Client: The target is a DUF3052 domain-containing protein from Saganbacteria, possibly just one domain of it: MEITGKETIWPVNPTRNFIKNLIANVPKTCKIIFDYNEEPVEIIIYWFRSKKEEDLYELFKNLKDKCTKALWFVISKTPGSLSAEILKDIAAQNKMAHNKTSDFTKDEYGIRFVYRAVEER

The starting nanobody, numbered sequentially along its chain, is: QVKLQESGGGLVQPGESLTLSCAVSVRLSRIYFEGWYRQAPGKQREMVASITKLGSTEYLDSVKGRFTVSRDNTKNTVKLQMNSLKPEDTAIYYCNALIVLRGILYEYWGQGTQVTVSS

Here is the predicted structure of the unmutated complex.
Amino acid sequence: MEITGKETIWPVNPTRNFIKNLIANVPKTCKIIFDYNEEPVEIIIYWFRSKKEEDLYELFKNLKDKCTKALWFVISKTPGSLSAEILKDIAAQNKMAHNKTSDFTKDEYGIRFVYRAVEER
Amino acid sequence: QVKLQESGGGLVQPGESLTLSCAVSVRLSRIYFEGWYRQAPGKQREMVASITKLGSTEYLDSVKGRFTVSRDNTKNTVKLQMNSLKPEDTAIYYCNALIVLRGILYEYWGQGTQVTVSS
């Protein structure tokens, strides 16, 4: 017997369609939270929407400190949007590495970061 | 139980402004997502503007720069400011909300308010 899908998932600023699809499709053993409750969260999915006052490094670190398995950033495909390479550099400074990219919509894609020991890549 | 009631619709001339309000029967802090949708005769309902719990907004491309969605916590309402109205904005406007109750996400719709911009 395998015990899988016990993750707590925190979507932050999701689209309406994404949150409805997530609820419909996530394994029933998973828990979706809508507000942070001071407990570490296995999976955080963060929609970055170009807020003026955010320091990207501090944002990443704050989310990483709350996350135990995977941190996703969802960013716009529009030219001039947040650079994936900037996020990857910040992740490396925080002992995380990207291991997946995925389309979320025609206008957005996601980059998945996971904790890794420092390794030669 | 949870009720959404739109107000502020009406008949206006091109270039004029209207403010739509959506009165919500629960505290705004329980609203996870709120959006304004519209439906013109013979058209599918489309999202016009939305605001998340954290205050992030999205807009239909054709209304960007003219429409603004916001929350008014003192009146427990969500508002849509519509400026520089065009005949193409004529539609029934609906408030939509995703509200979390006891860890379950429920979707609610208002009954709609008519906005008519004369041609």
């Amino acid at each position: 017997m395998e015990i899988t899908g016990k993750e707590t998932i925190w979507p932050v600023n999701p689209t309406r369609n994404f949150i409805k699809n997530l609820i419909a499709n996530v394994p029933k053993t998973c828990k979706i939270i809508f507000d942070y409750n001071e407990e570490p969260v296995e999976i955080i999915i963060y929609w970055f929407r170009s807020k003026k006052e955010e320091d990207l490094y501090e944002l990443f670190k704050n989310l990483k400190d709350k996350c135990t398995k995977a941190l996703w950033f969802v960013i716009s495909k529009t030219p001039g949007s947040l650079s994936a390479e900037i996020l990857k550099d910040i992740a490396a400074q925080n002992k995380m590495a990207h291991n997946k990219t995925s389309d979320f919509t025609k206008d957005e894609y996601g980059i998945r970061f996971v904790y890794r020991a420092v390794e030669e890549r | 139980q949870v009720k959404l009631q739109e107000s502020g619709g009406g008949l206006v001339q091109p270039g004029e402004s209207l403010t739509l309000s959506c009165a919500v029967s629960v505290r705004l802090s329980r609203i996870y997502f709120e959006g304004w949708y519209r439906q013109a005769p013979g058209k599918q309902r489309e999202m016009v503007a939305s605001i998340t719990k954290l205050g992030s907004t999205e807009y239909l491309d054709s209304v960007k720069g003219r429409f603004t969605v916001s929350r008014d916590n003192t009146k427990n309402t969500v508002k849509l400011q519509m400026n520089s109205l065009k005949p193409e904005d004529t539609a029934i406007y609906y408030c939509n909300a995703l509200i979390v109750l006891r860890g379950i996400l429920y979707e609610y719709w208002g009954q709609g308010t008519q906005v008519t911009v004369s041609s």

Which site are we discussing?

Consultant: The target's helical R16, I19, K20 and I23, strand residues P11 and I32, and loop residues N13, P14, T15, F34 and R49. All structures and outcomes here are computed, not measured. Each step is compared with the best design so far, the reference.

Client: Tighter or looser binding after Y32K, in CDR1?

Consultant: Looser, by prediction. Neither the start nor this variant has a reliable pose, so contacts cannot say why.

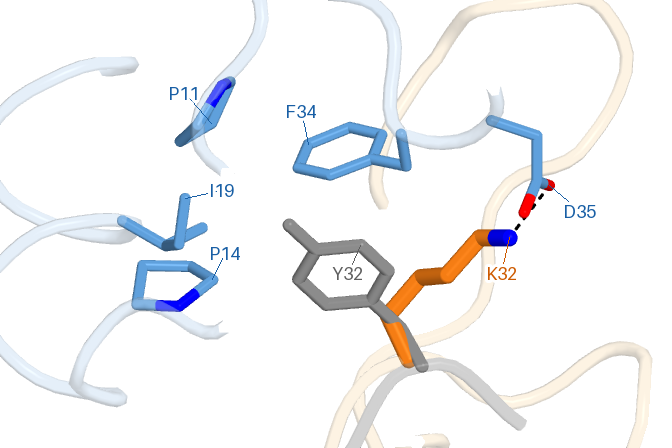
Y32K near target P14, I19 and F34, with old side chains gray, new ones orange and target residues blue. Throughout, dashed lines are the polar contacts of just the one model drawn; the description keeps to bonds found in a majority of the models.

Client: Should Y32F bind worse than the reference?

Consultant: Yes, it is predicted to. The ring stays and the hydroxyl goes, but the pose remains uncertain.

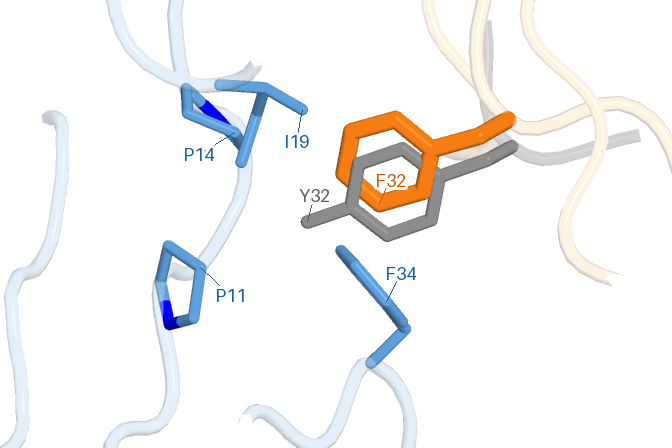
Y32F near target P11, P14, I19 and F34.

Client: Is Y32W+K53D+N96R+E107Y a stronger binder?

Consultant: No, it is modelled as weaker. These substitutions span all three CDRs and again give no dependable pose, so we keep the start.

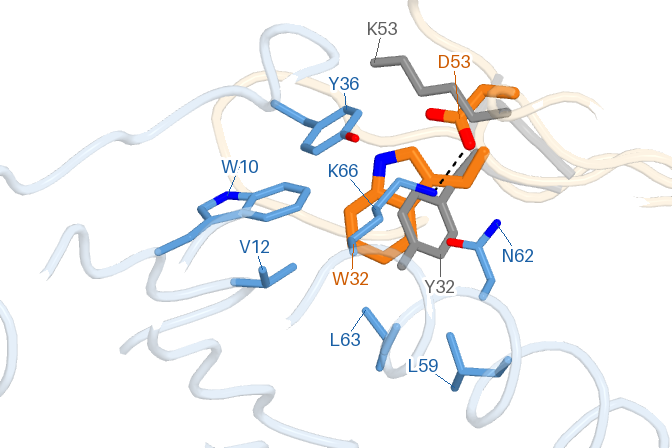
Y32W and K53D near target W10, V12 and Y36, with the old binder laid onto the new pose.

Client: Tighter or looser after T52N, in CDR2?

Consultant: Far tighter in the prediction, making it the new reference. A credible pose appears, with binder N52 hydrogen-bonding to target N13 and the backbone of P14. Asparagine's amide can both donate and accept hydrogen bonds, which plausibly suits this loop.

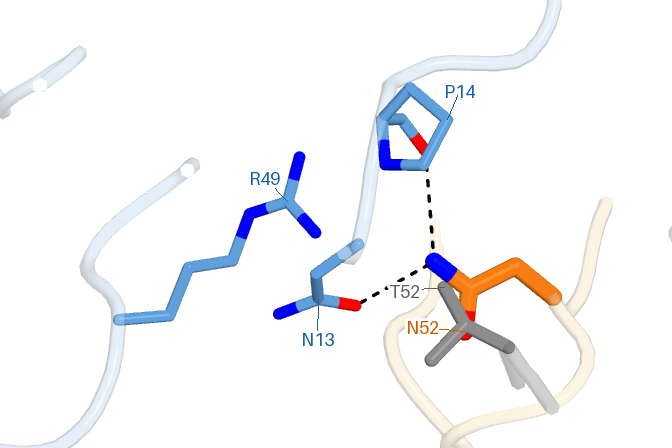
T52N near target N13, P14 and R49.

Client: Would you expect L105F, in CDR3, to bind worse?

Consultant: Yes, far worse is the prediction. The leucine rests against target I23 and F34, and with phenylalanine the pose becomes unreliable. A larger, rigid ring may not fit there.

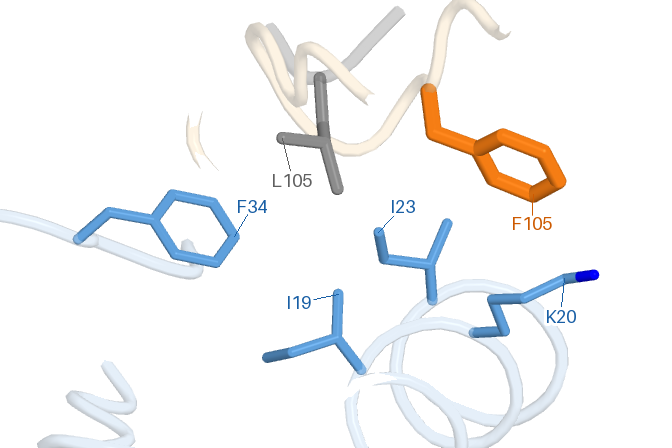
L105F near target I19, K20, I23 and F34.

Client: Does K53N+L54D bind more strongly?

Consultant: No, it is computed to be much weaker, with no settled pose. In the reference's CDR2, K53 forms a salt bridge with target D35, and L54 lies against target N13. Trading a positive charge for a negative one near D35 could be unfavorable, though this step cannot separate the substitutions.

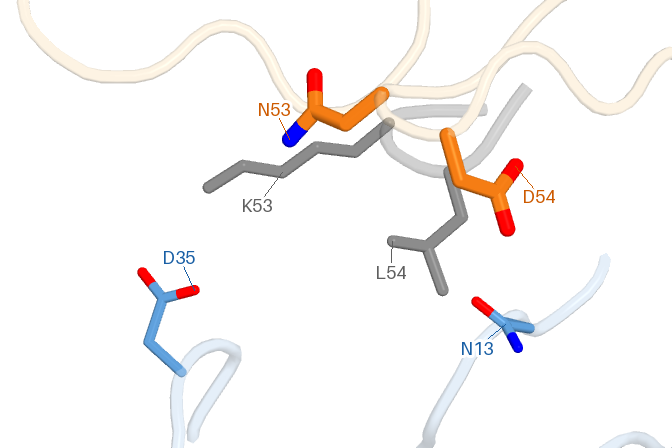
K53N and L54D near target N13 and D35.

Client: Tighter or looser with Y32K+L98F+V100N+L105A?

Consultant: Predicted far looser, with no trustworthy pose. Binder Y32 normally covers target P14, I19 and F34. In CDR3, L98 meets target R16 and K20, V100 meets F34, and L105 meets I23 and F34. Disturbing so much nonpolar contact at once probably undoes the interface.

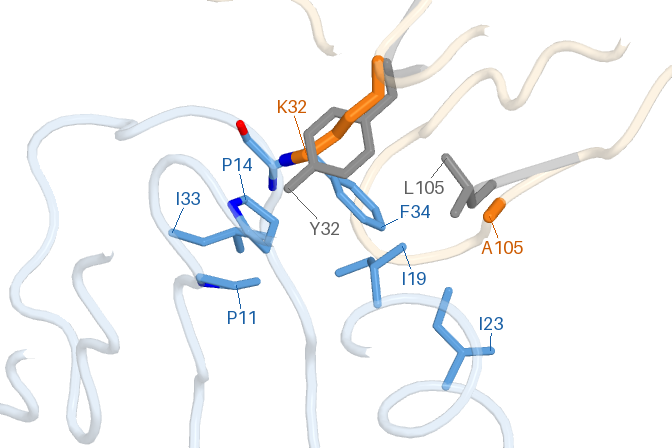
Y32K and L105A near target P14, I19, I23 and F34, with the variant laid onto the earlier pose.

Client: Should Y32T+S56F+L98S+G103D fall below the reference?

Consultant: Yes, far below in predicted binding. Binder T32 reaches only target F34, and F56 still touches target R49 but lacks serine's hydrogen bonds to N13 and R49. Binder S98 and D103 gain hydrogen bonds to target R16 and the I32 backbone, respectively. These apparently cannot offset the lost packing, which includes binder L105 against target F34.

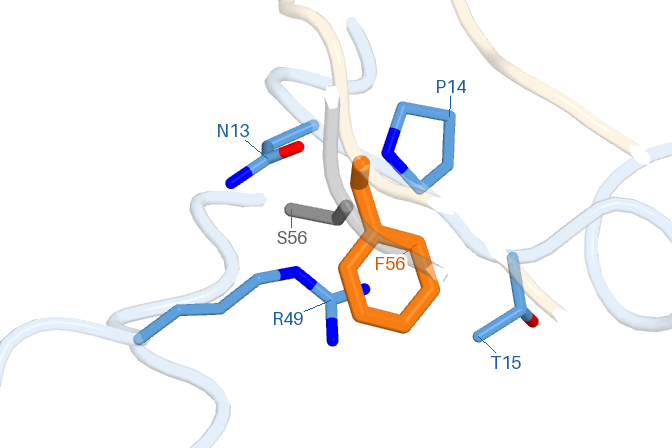
S56F near target N13, P14, T15 and R49.

Client: Is L28S+R30N stronger?

Consultant: Yes, it is predicted stronger and becomes the reference. Neither CDR1 position touches the target consistently, before or after, so contacts do not explain the gain.

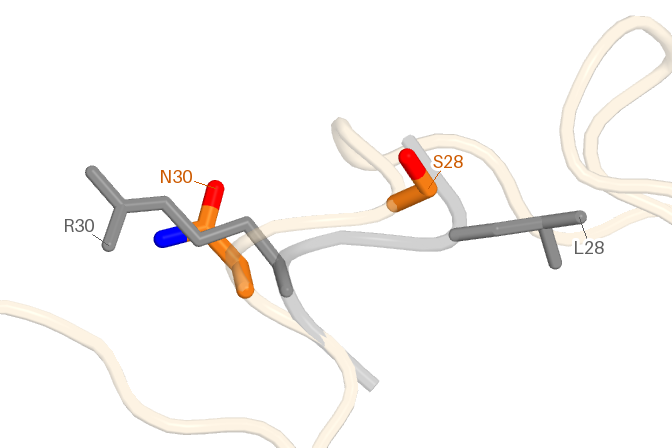
L28S and R30N, with no target residue close enough to draw.

Client: Tighter or looser after S56N?

Consultant: Neither, really, in the model, so the reference stands. Asparagine still leans on target R49 but loses serine's hydrogen bond to N13. Binder F33 and N52 also lose their contacts with target P14, seemingly at little cost.

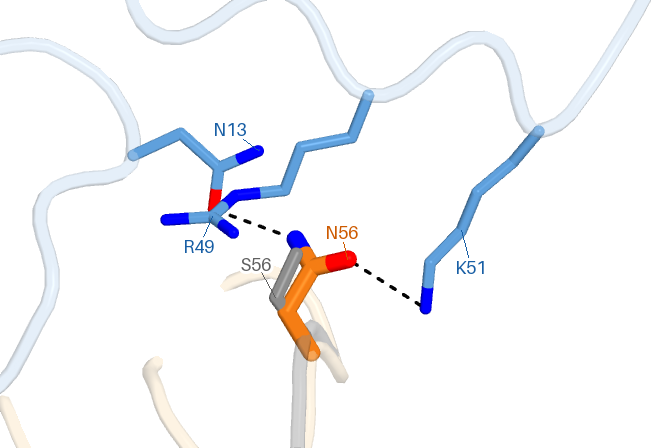
S56N near target N13, R49 and K51.

Client: Is N52H+L98Q expected to bind worse?

Consultant: No, it is predicted to bind about the same, and we do not adopt it. Histidine keeps the hydrogen bond to target N13 and packs against N13 and P14. Glutamine only grazes target R16, and binder E107 loses its salt bridge to K20. New hydrogen bonds to R16 from binder S50 and the E34 backbone may compensate.

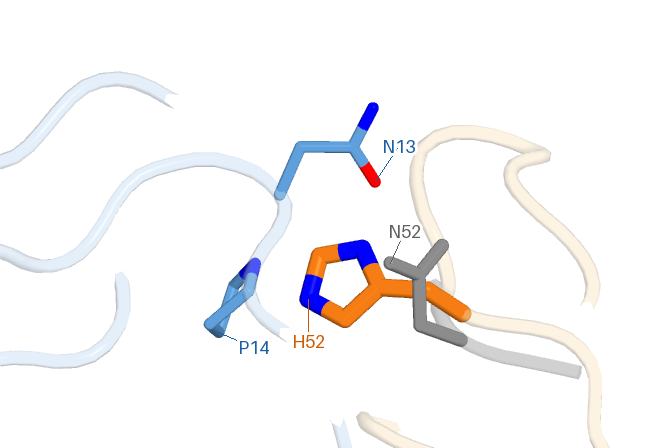
N52H near target N13 and P14.

Client: Is E34V+K53N+S56N+T57L a stronger binder?

Consultant: Yes, stronger by prediction, and all four carry forward. Binder positions 34 and 57 make no lasting target contact, N53 gives up the salt bridge to target D35, and N56 behaves as it did alone. The contacts leave the gain unexplained. That salt bridge does look dispensable, which casts suspicion on L54D in the earlier pair.

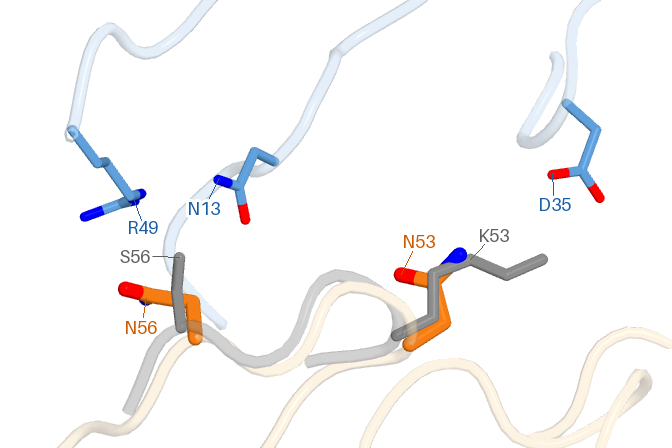
S56N and K53N near target N13, D35 and R49.

Client: Tighter or looser with Y32A+G103D?

Consultant: Much looser, as modelled, and the pose is uncertain. Alanine removes the ring covering target P14, I19 and F34, while aspartate puts a charge where glycine skims the nonpolar target I32 and F34. Either could hurt.

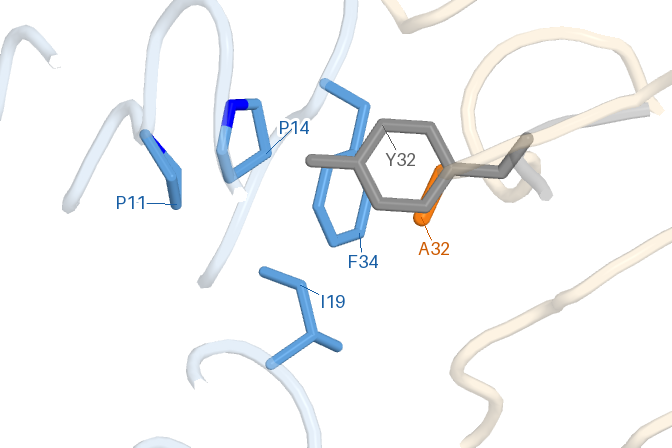
Y32A near target P11, P14, I19 and F34.

Client: Should Y32F+N52S bind worse than the reference?

Consultant: Yes, the prediction is worse. Phenylalanine keeps all three of tyrosine's packing partners, but the shorter serine loses the hydrogen bond to target N13. That loss may matter, though Y32F alone also fared worse in the starting design.

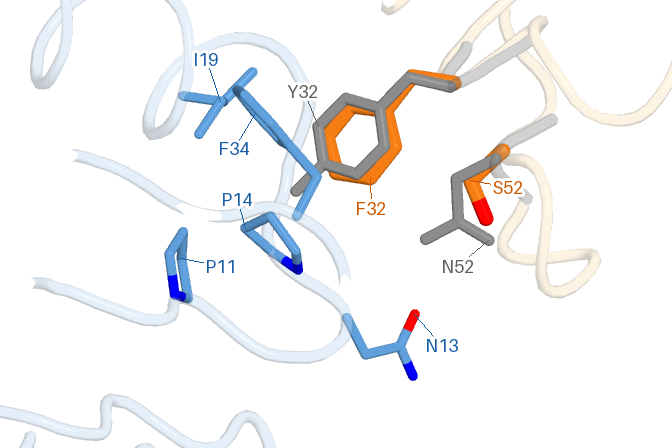
Y32F and N52S near target N13, P14, I19 and F34.

Client: Is Y32T+S50L any stronger?

Consultant: No, it is predicted far weaker, without a convincing pose. Threonine probably covers too little of tyrosine's patch, and leucine may crowd target R16, which the CDR2 serine only brushes.

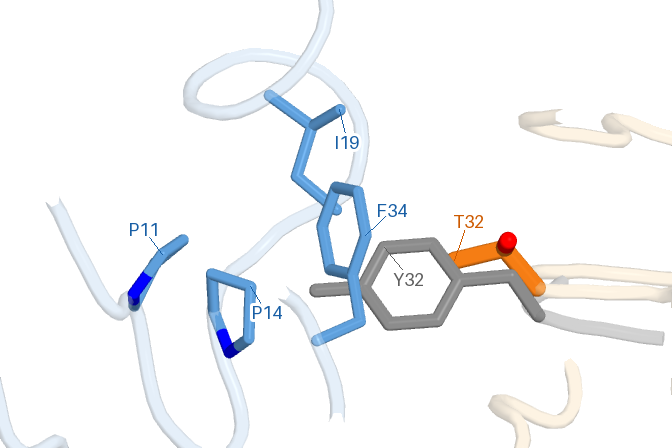
Y32T near target P11, P14, I19 and F34.

Client: Tighter or looser after Y32S+V100F?

Consultant: Far looser, computationally. Binder F100 extends valine's contact with target F34 to I23 and I32, and binder N56 gains a hydrogen bond to R49. But S32 makes no regular contact, and binder L105 leaves target F34. A ring at position 100 apparently does not replace the one at 32.

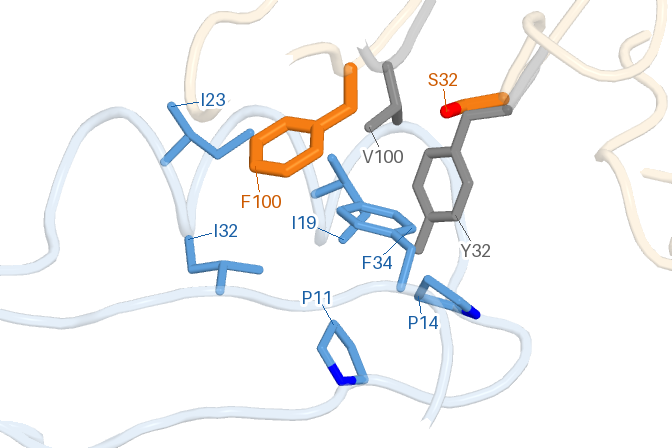
Y32S and V100F near target P14, I19, I23, I32 and F34.

Client: Would the reversion N52T bind worse?

Consultant: Yes, far worse in the prediction. Threonine still hydrogen-bonds to target N13, and binder Y32 gains a bond to the P11 backbone, while binder L98 loses target K20. These changes hardly explain so large a drop, but they suggest that bonding to N13 is not enough. Threonine's short, branched shape may seat the binder differently.

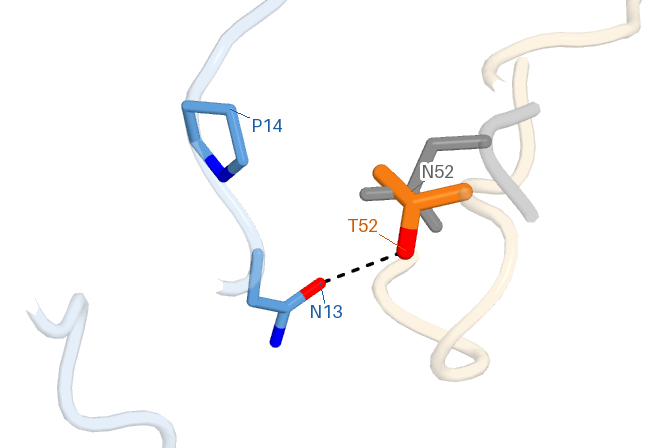
N52T near target N13 and P14.

Client: Is N56I+G103L a stronger binder?

Consultant: No, it is modelled as far weaker, with no reliable pose. Isoleucine removes a polar group beside target R49, and leucine adds bulk beside target I32 and F34, possibly straining a loop that needs glycine's flexibility. Neither is isolated.

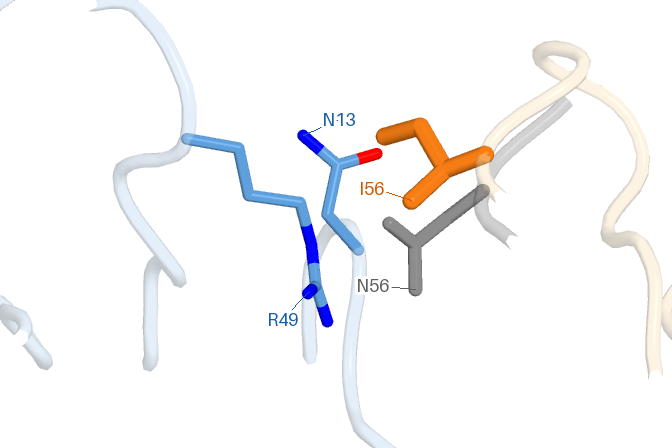
N56I near target N13 and R49.

Client: Which design is best overall?

Consultant: The one carrying L28S+R30N+E34V+T52N+K53N+S56N+T57L, predicted to bind far better than the start, with a confidently modelled interface: QVKLQESGGGLVQPGESLTLSCAVSVRSSNIYFVGWYRQAPGKQREMVASINNLGNLEYLDSVKGRFTVSRDNTKNTVKLQMNSLKPEDTAIYYCNALIVLRGILYEYWGQGTQVTVSS

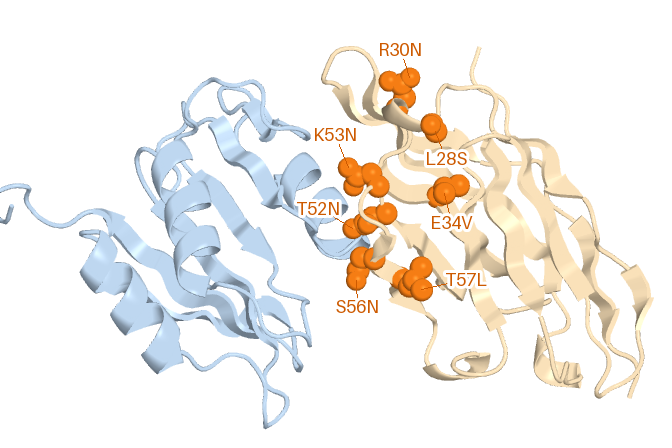
The final complex, target pale blue and binder pale orange, with side chains that differ from the start as orange spheres.

Client: So what does this target want from a binder?

Consultant: The predictions favor nonpolar cover for target P14, I19, I23 and F34, supplied by binder Y32, V100 and L105, with binder F33 against T15, R16 and I19. At target N13 they favor asparagine at binder position 52, the clearest single gain, with L54 alongside. Histidine at 52 is tolerated together with L98Q. Serine or asparagine at 56 suits target R49.

Target R16 takes hydrogen bonds from binder Y37 in the framework, N96 and, through its backbone, E58. Binder E107 forms salt bridges with R16 and K20, and L98 packs against both, though none of these is tested alone.

The predictions argue against threonine at binder position 52, phenylalanine at 105, and replacing Y32, since every variant without it fares worse. Aspartate at 54 and larger side chains at 103 are also suspect, but appear only in combinations.